The binder covers a patch of ADP-ribose pyrophosphatase made mostly of loops. At its center is a stretch that mixes acidic and basic side chains with proline and glycine, flanked by further loops and a few strand residues.

Target sequence: MRRSPSLAVDIIILIGNKLVLIKRENEPFKDCFAIPGGFVEYGETVETAAIREAKEETGLDVKNLSFFRVYSDPDRDPRGHTISIVFNGEGKGIPKAGDDARELYLFDLDKIPDNLAFDHNKIIQDFFEKYKVG

The starting antibody Fv: VH: QVQLVQSGAEVKKPGSSVKVSCKASGYGATKIIIHWVRQAPGQGLEWMGVITHHLRYTDYNQRFKGRVTITADESTSTAYMELSSLRSEDTAVYYCARQDHLYYSLGYWGQGTLVTVSS VL: DIVMTQTPLSLSVTPGQPASISCRSSRSIVDRFSDNNPHWYLQKPGQSPQLLIYKDGENAIGVPDRFSGSGSGTDFTLKISRVEAEDVGVYYCSQKDQVSHTFGQGTKLEIK

Predicted complex (target, then binder):
């Protein structure tokens, strides 16, 4: 009754024809690439969380933020049941890793790495299939 | 109902390896998160590691310094724990346990496998 | 590394009387996958551990209401309001940190 899944956002950020990924510094999936994102904080909308997490993790402002899809498999996160609300948008500004010393990478759409955290391979594949990019 | 059935007891010499199996049955057995926990005679519980095979993710207690390897075979719904370079201090009962994704707890446990390391 | 410290390590109780077991963590973990309350397990003689108390202090399915978990910060308590013969065994508190688990040393409960 009192238990609920955690709520996260992930943001597929494109700069031109490149995908923005971060490299995780902590377990789980330490040293794997990931879509920028984080947990929704109490009192904010999922759209506000997406813009905030994009700025915190990449230094980018996100234009044309658009809802893409919800990913809710109970087993997508080994820490516990986490639902992700995934957005996409265009990154503006100079990319800069966040204060948490995360590394930030820009990938050509035909060179996306295989070692993505969580279900992020599936998320990116689904996005490219829907919009016929990459 | 989830059930975890482990392989039988083993006697091993120091320096060798042991591989304990844990077969899961019941709903959702191929997409479960399995932890390994050991208990030396007269001692408490010690977490060894976890596998989430469908996410290609494992993590280990650093105390074992790379001596433990956890794997899984989705076709048989079986997880394995291998401990190498065995020492007498590794004599213990080894348990597998399933993580409950609603509560993040170890809700279902195997029967345990006694591994005895002696000359 | 978190360390979980249980007291007492052994407890002998007259049937029908209450029992209380303390668990102290070496640091507080504030984490959406942990509610700052440990899980509690019972290992009855000759058996595998079984879950008693979930995250957020809820009793597991089939666990009587005479069991309750409480506490905050680094100090936690498992209480049994009326000890019964089937309660004998070793009780463990456990704290989750992301994907890992750390157990206390255990508290053996016996009937006088």
């Amino acid at each position: 009754m009192r238990r609920s899944p955690s709520l996260a956002v992930d943001i597929i950020i494109l700069i031109g024809n490149k995908l923005v990924l971060i490299k995780r510094e902590n377990e789980p999936f330490k040293d794997c690439f990931a879509i920028p994102g984080g947990f929704v904080e109490y009192g904010e909308t999922v759209e506000t969380a997406a813009i905030r997490e994009a700025k915190e993790e990449t230094g980018l402002d996100v234009k044309n933020l658009s809802f893409f899809r919800v990913y809710s498999d109970p087993d997508r996160d080994p820490r516990g049941h986490t639902i992700s609300i995934v957005f996409n948008g265009e990154g503006k500004g100079i990319p800069k890793a966040g204060d948490d010393a995360r590394e930030l990478y820009l990938f050509d759409l035909d060179k996306i790495p295989d070692n993505l955290a969580f279900d992020h391979n599936k998320i990116i594949q689904d996005f490219f299939e829907k919009y016929k990019v990459g | 109902q989830v059930q975890l059935v482990q392989s039988g007891a083993e006697v091993k010499k120091p320096g060798s390896s042991v591989k304990v199996s844990c077969k899961a049955s019941g709903y959702g057995a191929t997409k479960i998160i399995i932890h390994w926990v050991r208990q030396a005679p007269g001692q408490g519980l010690e977490w060894m590691g976890v596998i989430t095979h469908h996410l290609r993710y494992t993590d280990y207690n650093q105390r074992f310094k790379g001596r433990v390897t956890i794997t899984a075979d989705e076709s048989t719904s079986t997880a394995y724990m291998e401990l190498s370079s065995l020492r007498s201090e590794d004599t213990a009962v080894y348990y597998c346990a399933r993580q409950d994704h609603l509560y993040y707890s170890l809700g279902y446990w195997g029967q345990g496998t006694l591994v005895t390391v002696s000359s | 590394d978190i360390v979980m410290t249980q007291t007492p390590l052994s407890l002998s109780v007259t049937p029908g009387q209450p029992a209380s077991i303390s668990c102290r963590s070496s640091r507080s973990i504030v984490d959406r996958f942990s509610d700052n309350n440990p899980h509690w397990y019972l290992q009855k003689p000759g058996q595998s551990p079984q879950l008693l108390i979930y995250k957020d202090g809820e009793n597991a399915i089939g666990v009587p209401d005479r069991f309750s978990g409480s506490g905050s910060g680094t100090d936690f308590t498992l209480k049994i309001s009326r000890v019964e013969a089937e309660d004998v065994g070793v009780y463990y508190c456990s704290q989750k940190d992301q994907v890992s688990h750390t157990f206390g040393q255990g508290t053996k409960l016996e009937i006088k």

Numbering runs sequentially along each chain. Binder residues carry a VH or VL label, and unlabeled residues belong to the target. All structures and effects here are model-based predictions, and none has been tested experimentally. Each round is compared with the baseline, the best design up to that point.

## Round 1: VH Y57S

In the VH Y57S variant, the predicted bond with the target is far weaker than in the baseline. In CDR-H2, VH Y57 hydrogen-bonds to E27 and lies against P28, F29 and P78. The variant cannot be placed with confidence, so its contacts are unknown. Serine keeps a hydroxyl but presumably lacks the reach and ring surface to do either job.

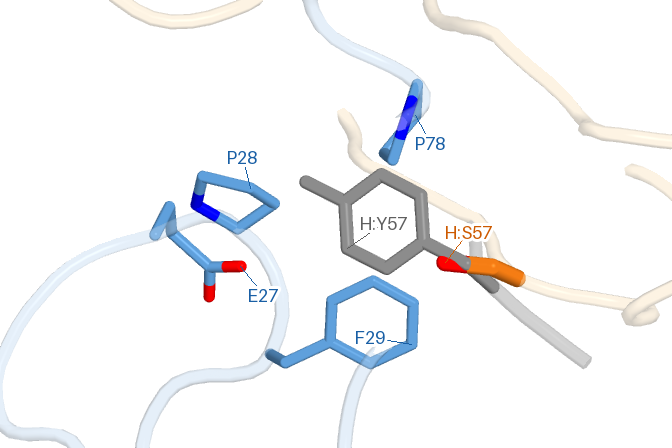
VH Y57S laid onto the baseline pose near E27, P28, F29 and P78, with the old side chain gray, the new one orange and target residues blue. These views use one predicted model apiece and draw its polar contacts as dashes; the discussion ignores those that don't recur across predictions.

## Round 2: VH K31F and T52R

Together, VH K31F and T52R likely disfavor complex formation, and strongly. VH K31 in CDR-H1 grazes D73 and D75, while VH T52 in CDR-H2 just reaches P78. No reliable pose emerges for the variant. Removing a positive charge near two aspartates could hurt, as could placing a long, charged arginine beside a proline, but the paired change cannot separate these effects.

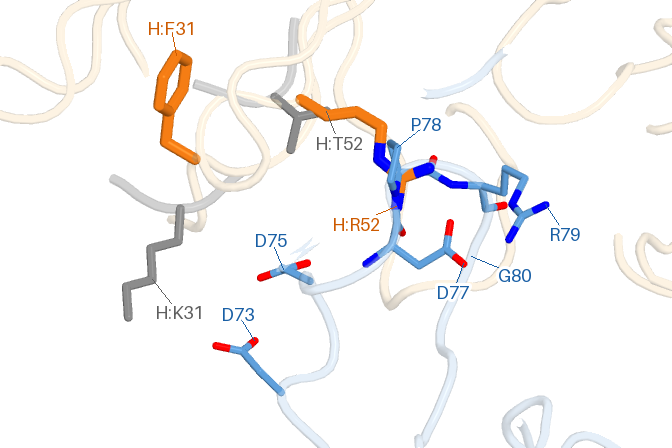
VH K31F and T52R laid onto the baseline pose near D73, D75 and P78.

## Round 3: VL V99S

Next comes VL V99S, and predicted affinity for the target worsens. This CDR-L3 valine rests against P78 and R79, whereas the serine variant has no dependable docking position. A small polar group probably replaces that nonpolar contact poorly.

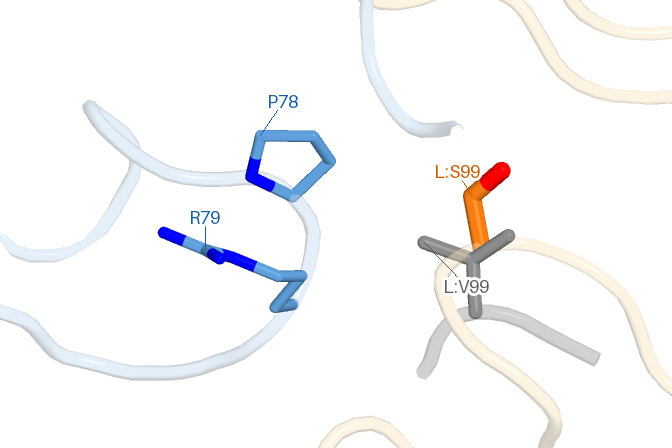
VL V99S beside P78 and R79.

## Round 4: VH Q99R

VH Q99R leaves the binder's modelled hold on the target far tighter. The CDR-H3 glutamine only brushes P78, but arginine forms a salt bridge with D75. VH K31 also gains packing and a salt bridge with D75. Two positive side chains now meet this aspartate, which plausibly explains the gain. The variant becomes the baseline.

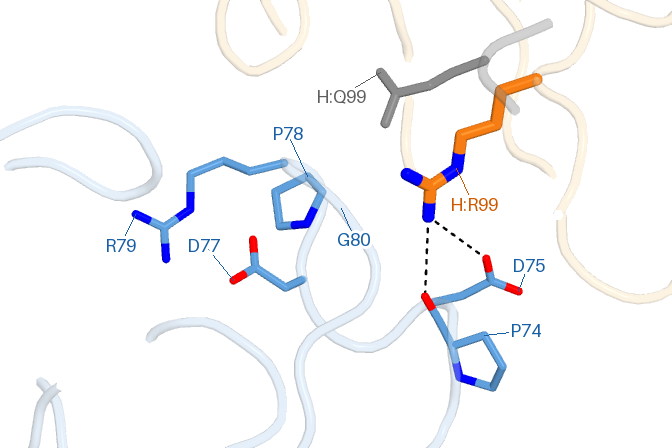
VH Q99R with D75, P78 and neighboring loop residues.

## Round 5: VL D35N

The computed outcome of VL D35N is an essentially unchanged complex. The CDR-L1 aspartate has no lasting target contact, and asparagine only skims R3. Elsewhere, VH R56 gains a hydrogen bond to the D114 backbone, without evident benefit. The baseline stays.

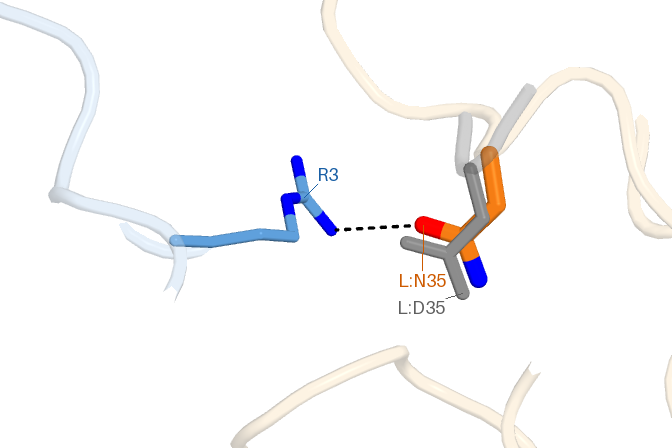
VL D35N near R3.

## Round 6: VH L55H

When VH L55H is introduced into the baseline, predicted binding is greatly weakened. The CDR-H2 leucine nestles among F29, R76, D77, P78 and F118, while histidine keeps no steady contact. VH K31 also loses its salt bridges to D73 and D75, and new contacts from VH Y57, R99 and H101 do not compensate. A polar ring seems a poor match for this partly nonpolar niche.

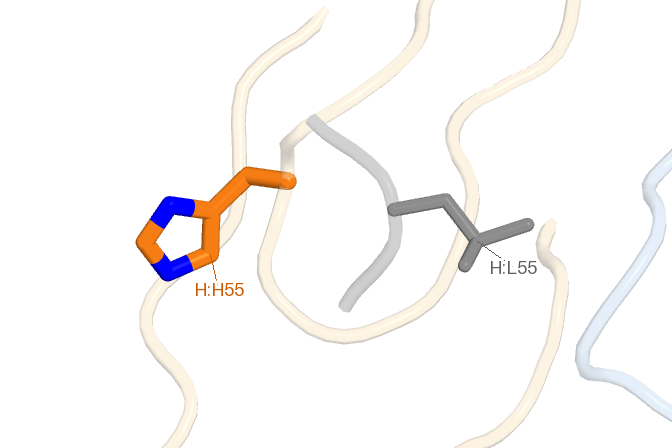
VH L55H with the old binder laid onto the new pose and no target residue close enough to draw.

## Round 7: VH L55F

In the VH L55F variant, the bond with the target is computed to be much weaker. Phenylalanine retains R76 and F118 and reaches D119, but gives up F29, D77 and P78. VH K31 again loses both salt bridges, although VH R98 gains one with D75. Hydrophobicity alone appears insufficient: the niche probably needs leucine's size and branched shape too.

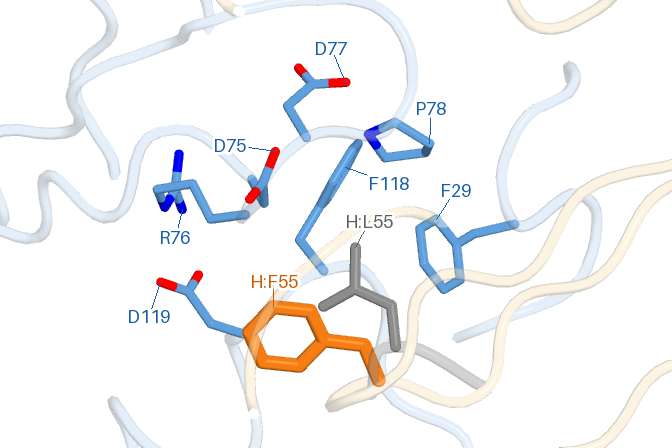
VH L55F among F29, R76, P78, F118 and D119.

## Round 8: VL S34N

VL S34N likely leaves complex formation unaffected. Neither side chain at this CDR-L1 position engages the target steadily. Packing against R79 passes from VL V99 to VH Y104, and the baseline is kept.

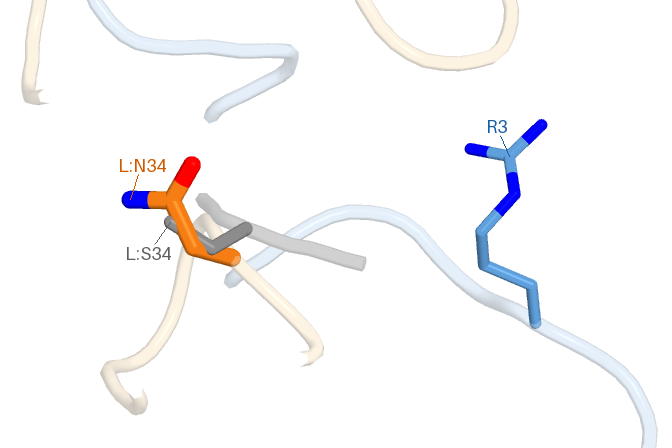
VL S34N near R3.

## Round 9: VH Y104F and S105A

With VH Y104F and S105A in CDR-H3, predicted affinity improves. The tyrosine lies against G80 and H81 and hydrogen-bonds to the H81 backbone. Phenylalanine gives up that bond and sits along P78, R79 and G80, while VH L55 loses touch with P78. VH position 105 makes no stable contact as either residue. The ring's new packing may help, but neither mutation is tested alone, so they share the credit. Both are carried forward.

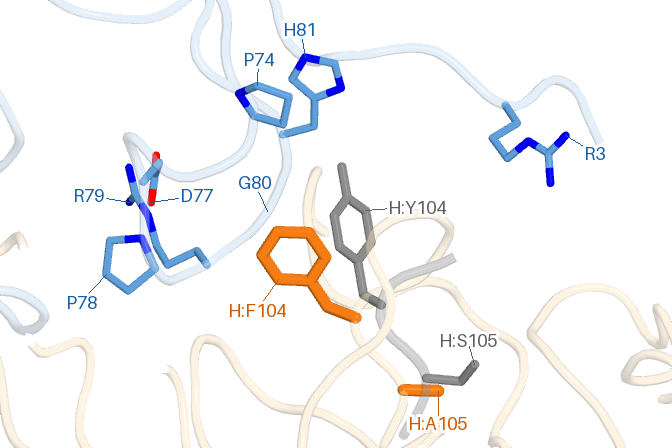
VH Y104F and S105A near P78, R79, G80 and H81.

## Round 10: VL N37Q

VL N37Q leaves the binder's expected hold about as it was. Lengthening this CDR-L1 amide by one carbon still brings no sustained contact with the target, and the mutation is not kept.

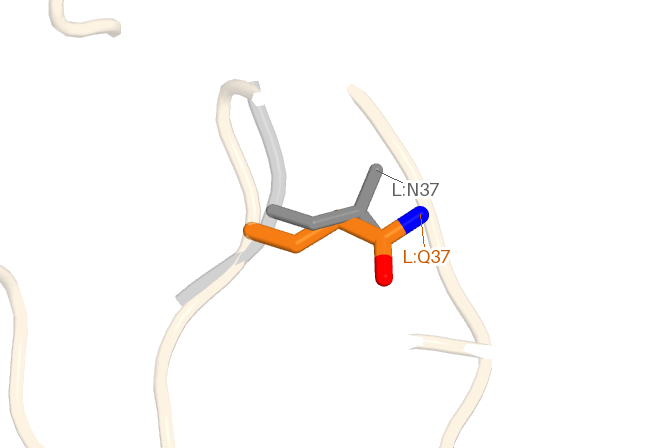
VL N37Q, with no target residue near enough to show.

## Round 11: VH F104L

VH F104L is predicted to destabilize the complex. Of the phenylalanine's partners, P78, R79 and G80, leucine keeps only G80. VH L55 regains P78 and VH Y57 hydrogen-bonds to E27, but these do not offset the change. A broad, flat ring probably covers this stretch better than a branched chain.

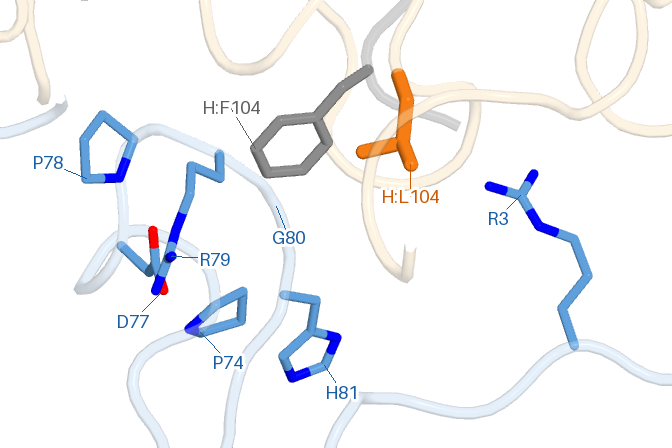
VH F104L beside P78, R79 and G80.

## Round 12: VH L55F

When VH L55F is introduced into the current baseline, modelled binding is sharply weakened. This time phenylalanine keeps all of leucine's partners, F29, R76 and F118, and adds D119. However, VH K31 loses its salt bridge to D75, and VH H54 its hydrogen bond to the D75 backbone, while VH Y57 and R99 gain hydrogen bonds. The larger ring may shift its neighbors off D75, so a residue can touch more of the target and still fit worse.

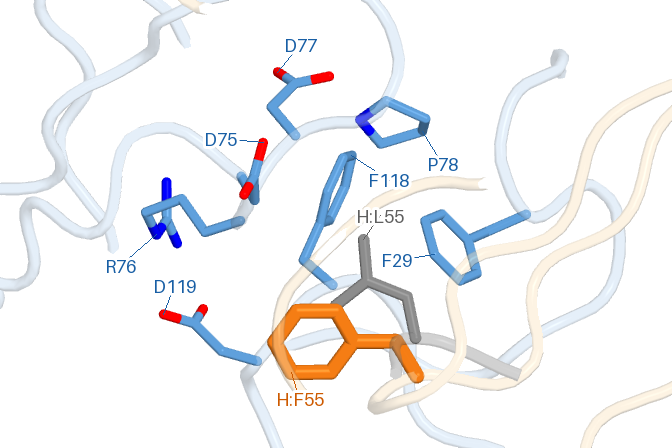
VH L55F with F29, D75, R76, F118 and D119.

## Round 13: VH T52F

In the VH T52F variant, the predicted bond with the target is stronger. Threonine hardly reaches P78, whereas phenylalanine packs against it. VH L55 also regains P78, and VH Y57 its hydrogen bond to E27. In exchange, VH H54 packing on D75, a VH H101 hydrogen bond to D75 and VL V99 packing on R79 are lost. Aromatic faces pair well with proline rings, a likely reason for the net gain. This becomes the baseline.

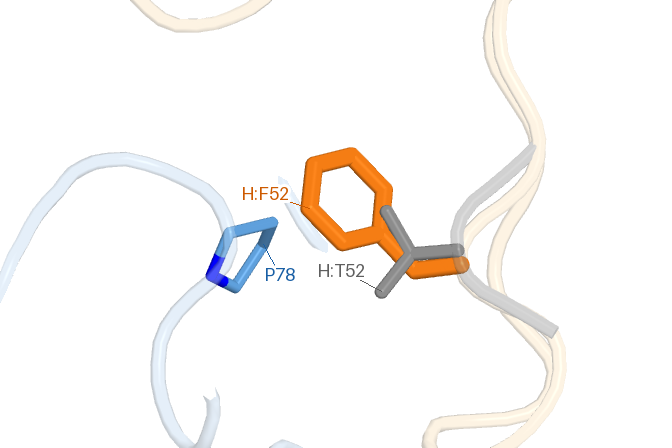
VH T52F next to P78.

## Round 14: VH L55D

VH L55D likely disfavors complex formation by a wide margin. Leucine here contacts F29, R76, P78 and F118, and the aspartate variant yields no trustworthy pose. Even with R76 nearby, enclosing a carboxylate between two phenylalanines and a proline is probably costly.

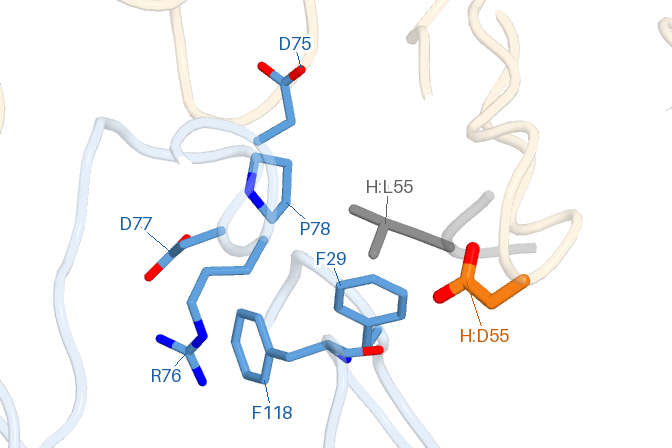
VH L55D amid F29, R76, P78 and F118.

## Round 15: VH I32V and G107A

With VH I32V and G107A, computed affinity is roughly maintained. These small changes, in CDR-H1 and CDR-H3 respectively, fall at positions with no persistent target contact before or after. Neither is carried forward.

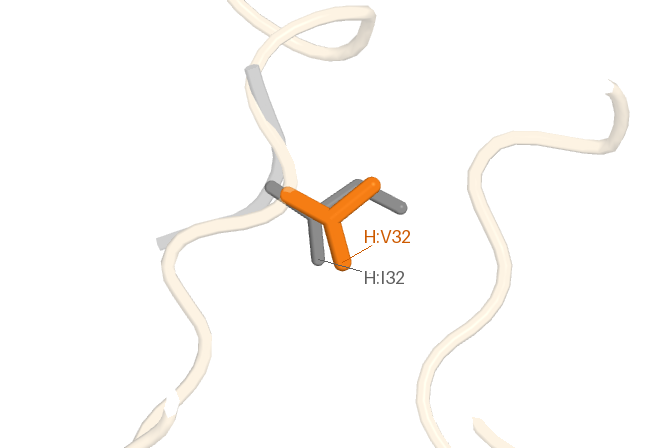
VH I32V, with no target residue within drawing range.

## Round 16: VH D100S and VL N37Q

VH D100S and VL N37Q leave the predicted hold much as it was. Neither the CDR-H3 nor the CDR-L1 position touches the target consistently in either form. VH R56 gains a hydrogen bond to the D114 backbone and VL D35 a salt bridge with R3, yet no advantage follows, and the baseline stands.

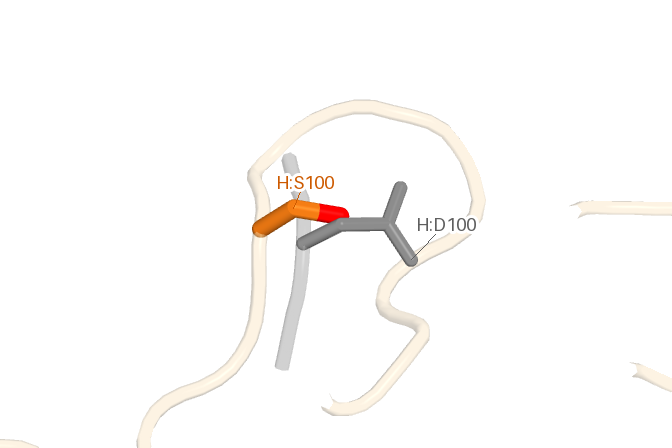
VH D100S, with no target residue close enough to appear.

## What this target wants from a binder

The best design is the round 13 variant, carrying VH T52F, Q99R, Y104F and S105A. It has a confidently modelled interface and is predicted to bind far better than the starting Fv.

Final sequences: VH: QVQLVQSGAEVKKPGSSVKVSCKASGYGATKIIIHWVRQAPGQGLEWMGVIFHHLRYTDYNQRFKGRVTITADESTSTAYMELSSLRSEDTAVYYCARRDHLYFALGYWGQGTLVTVSS VL: DIVMTQTPLSLSVTPGQPASISCRSSRSIVDRFSDNNPHWYLQKPGQSPQLLIYKDGENAIGVPDRFSGSGSGTDFTLKISRVEAEDVGVYYCSQKDQVSHTFGQGTKLEIK

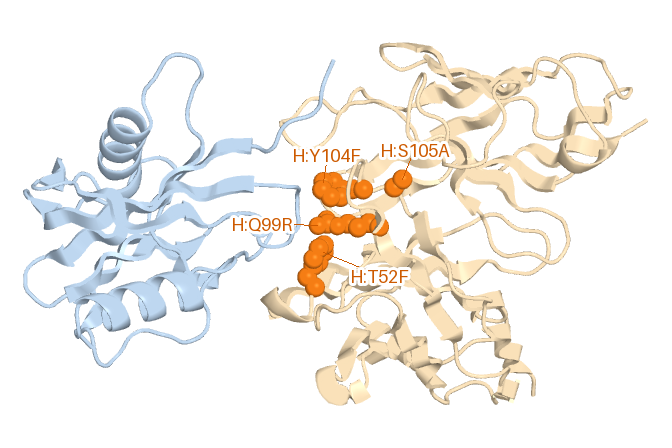
The whole final complex, with the target pale blue, the binder pale orange and side chains that differ from the start as orange spheres.

The predictions favor positive charge facing the acidic part of the central loop: VH R99 pairs with D75, and VH K31 with both D73 and D75. Around P78 they favor nonpolar surface, supplied by VH F52, L55 and Y57 and VL V99. VH Y57 also offers its hydroxyl to E27. At VH 104, phenylalanine is preferred to leucine, although in the final model it packs only against G80. Other contacts, never varied here, include VH L102 and Y103 at R3, VL R32 and F33 at F39, and VL K96 and Q98 at R79.

The predictions argue against serine at VH 57 or VL 99, the VH K31F and T52R combination, and replacing VH L55 with a polar, charged or bulkier side chain. Mutations confined to positions without steady target contact make little predicted difference. The favored binder matches the charge of D75 and fits closely around P78, without one contact displacing the other.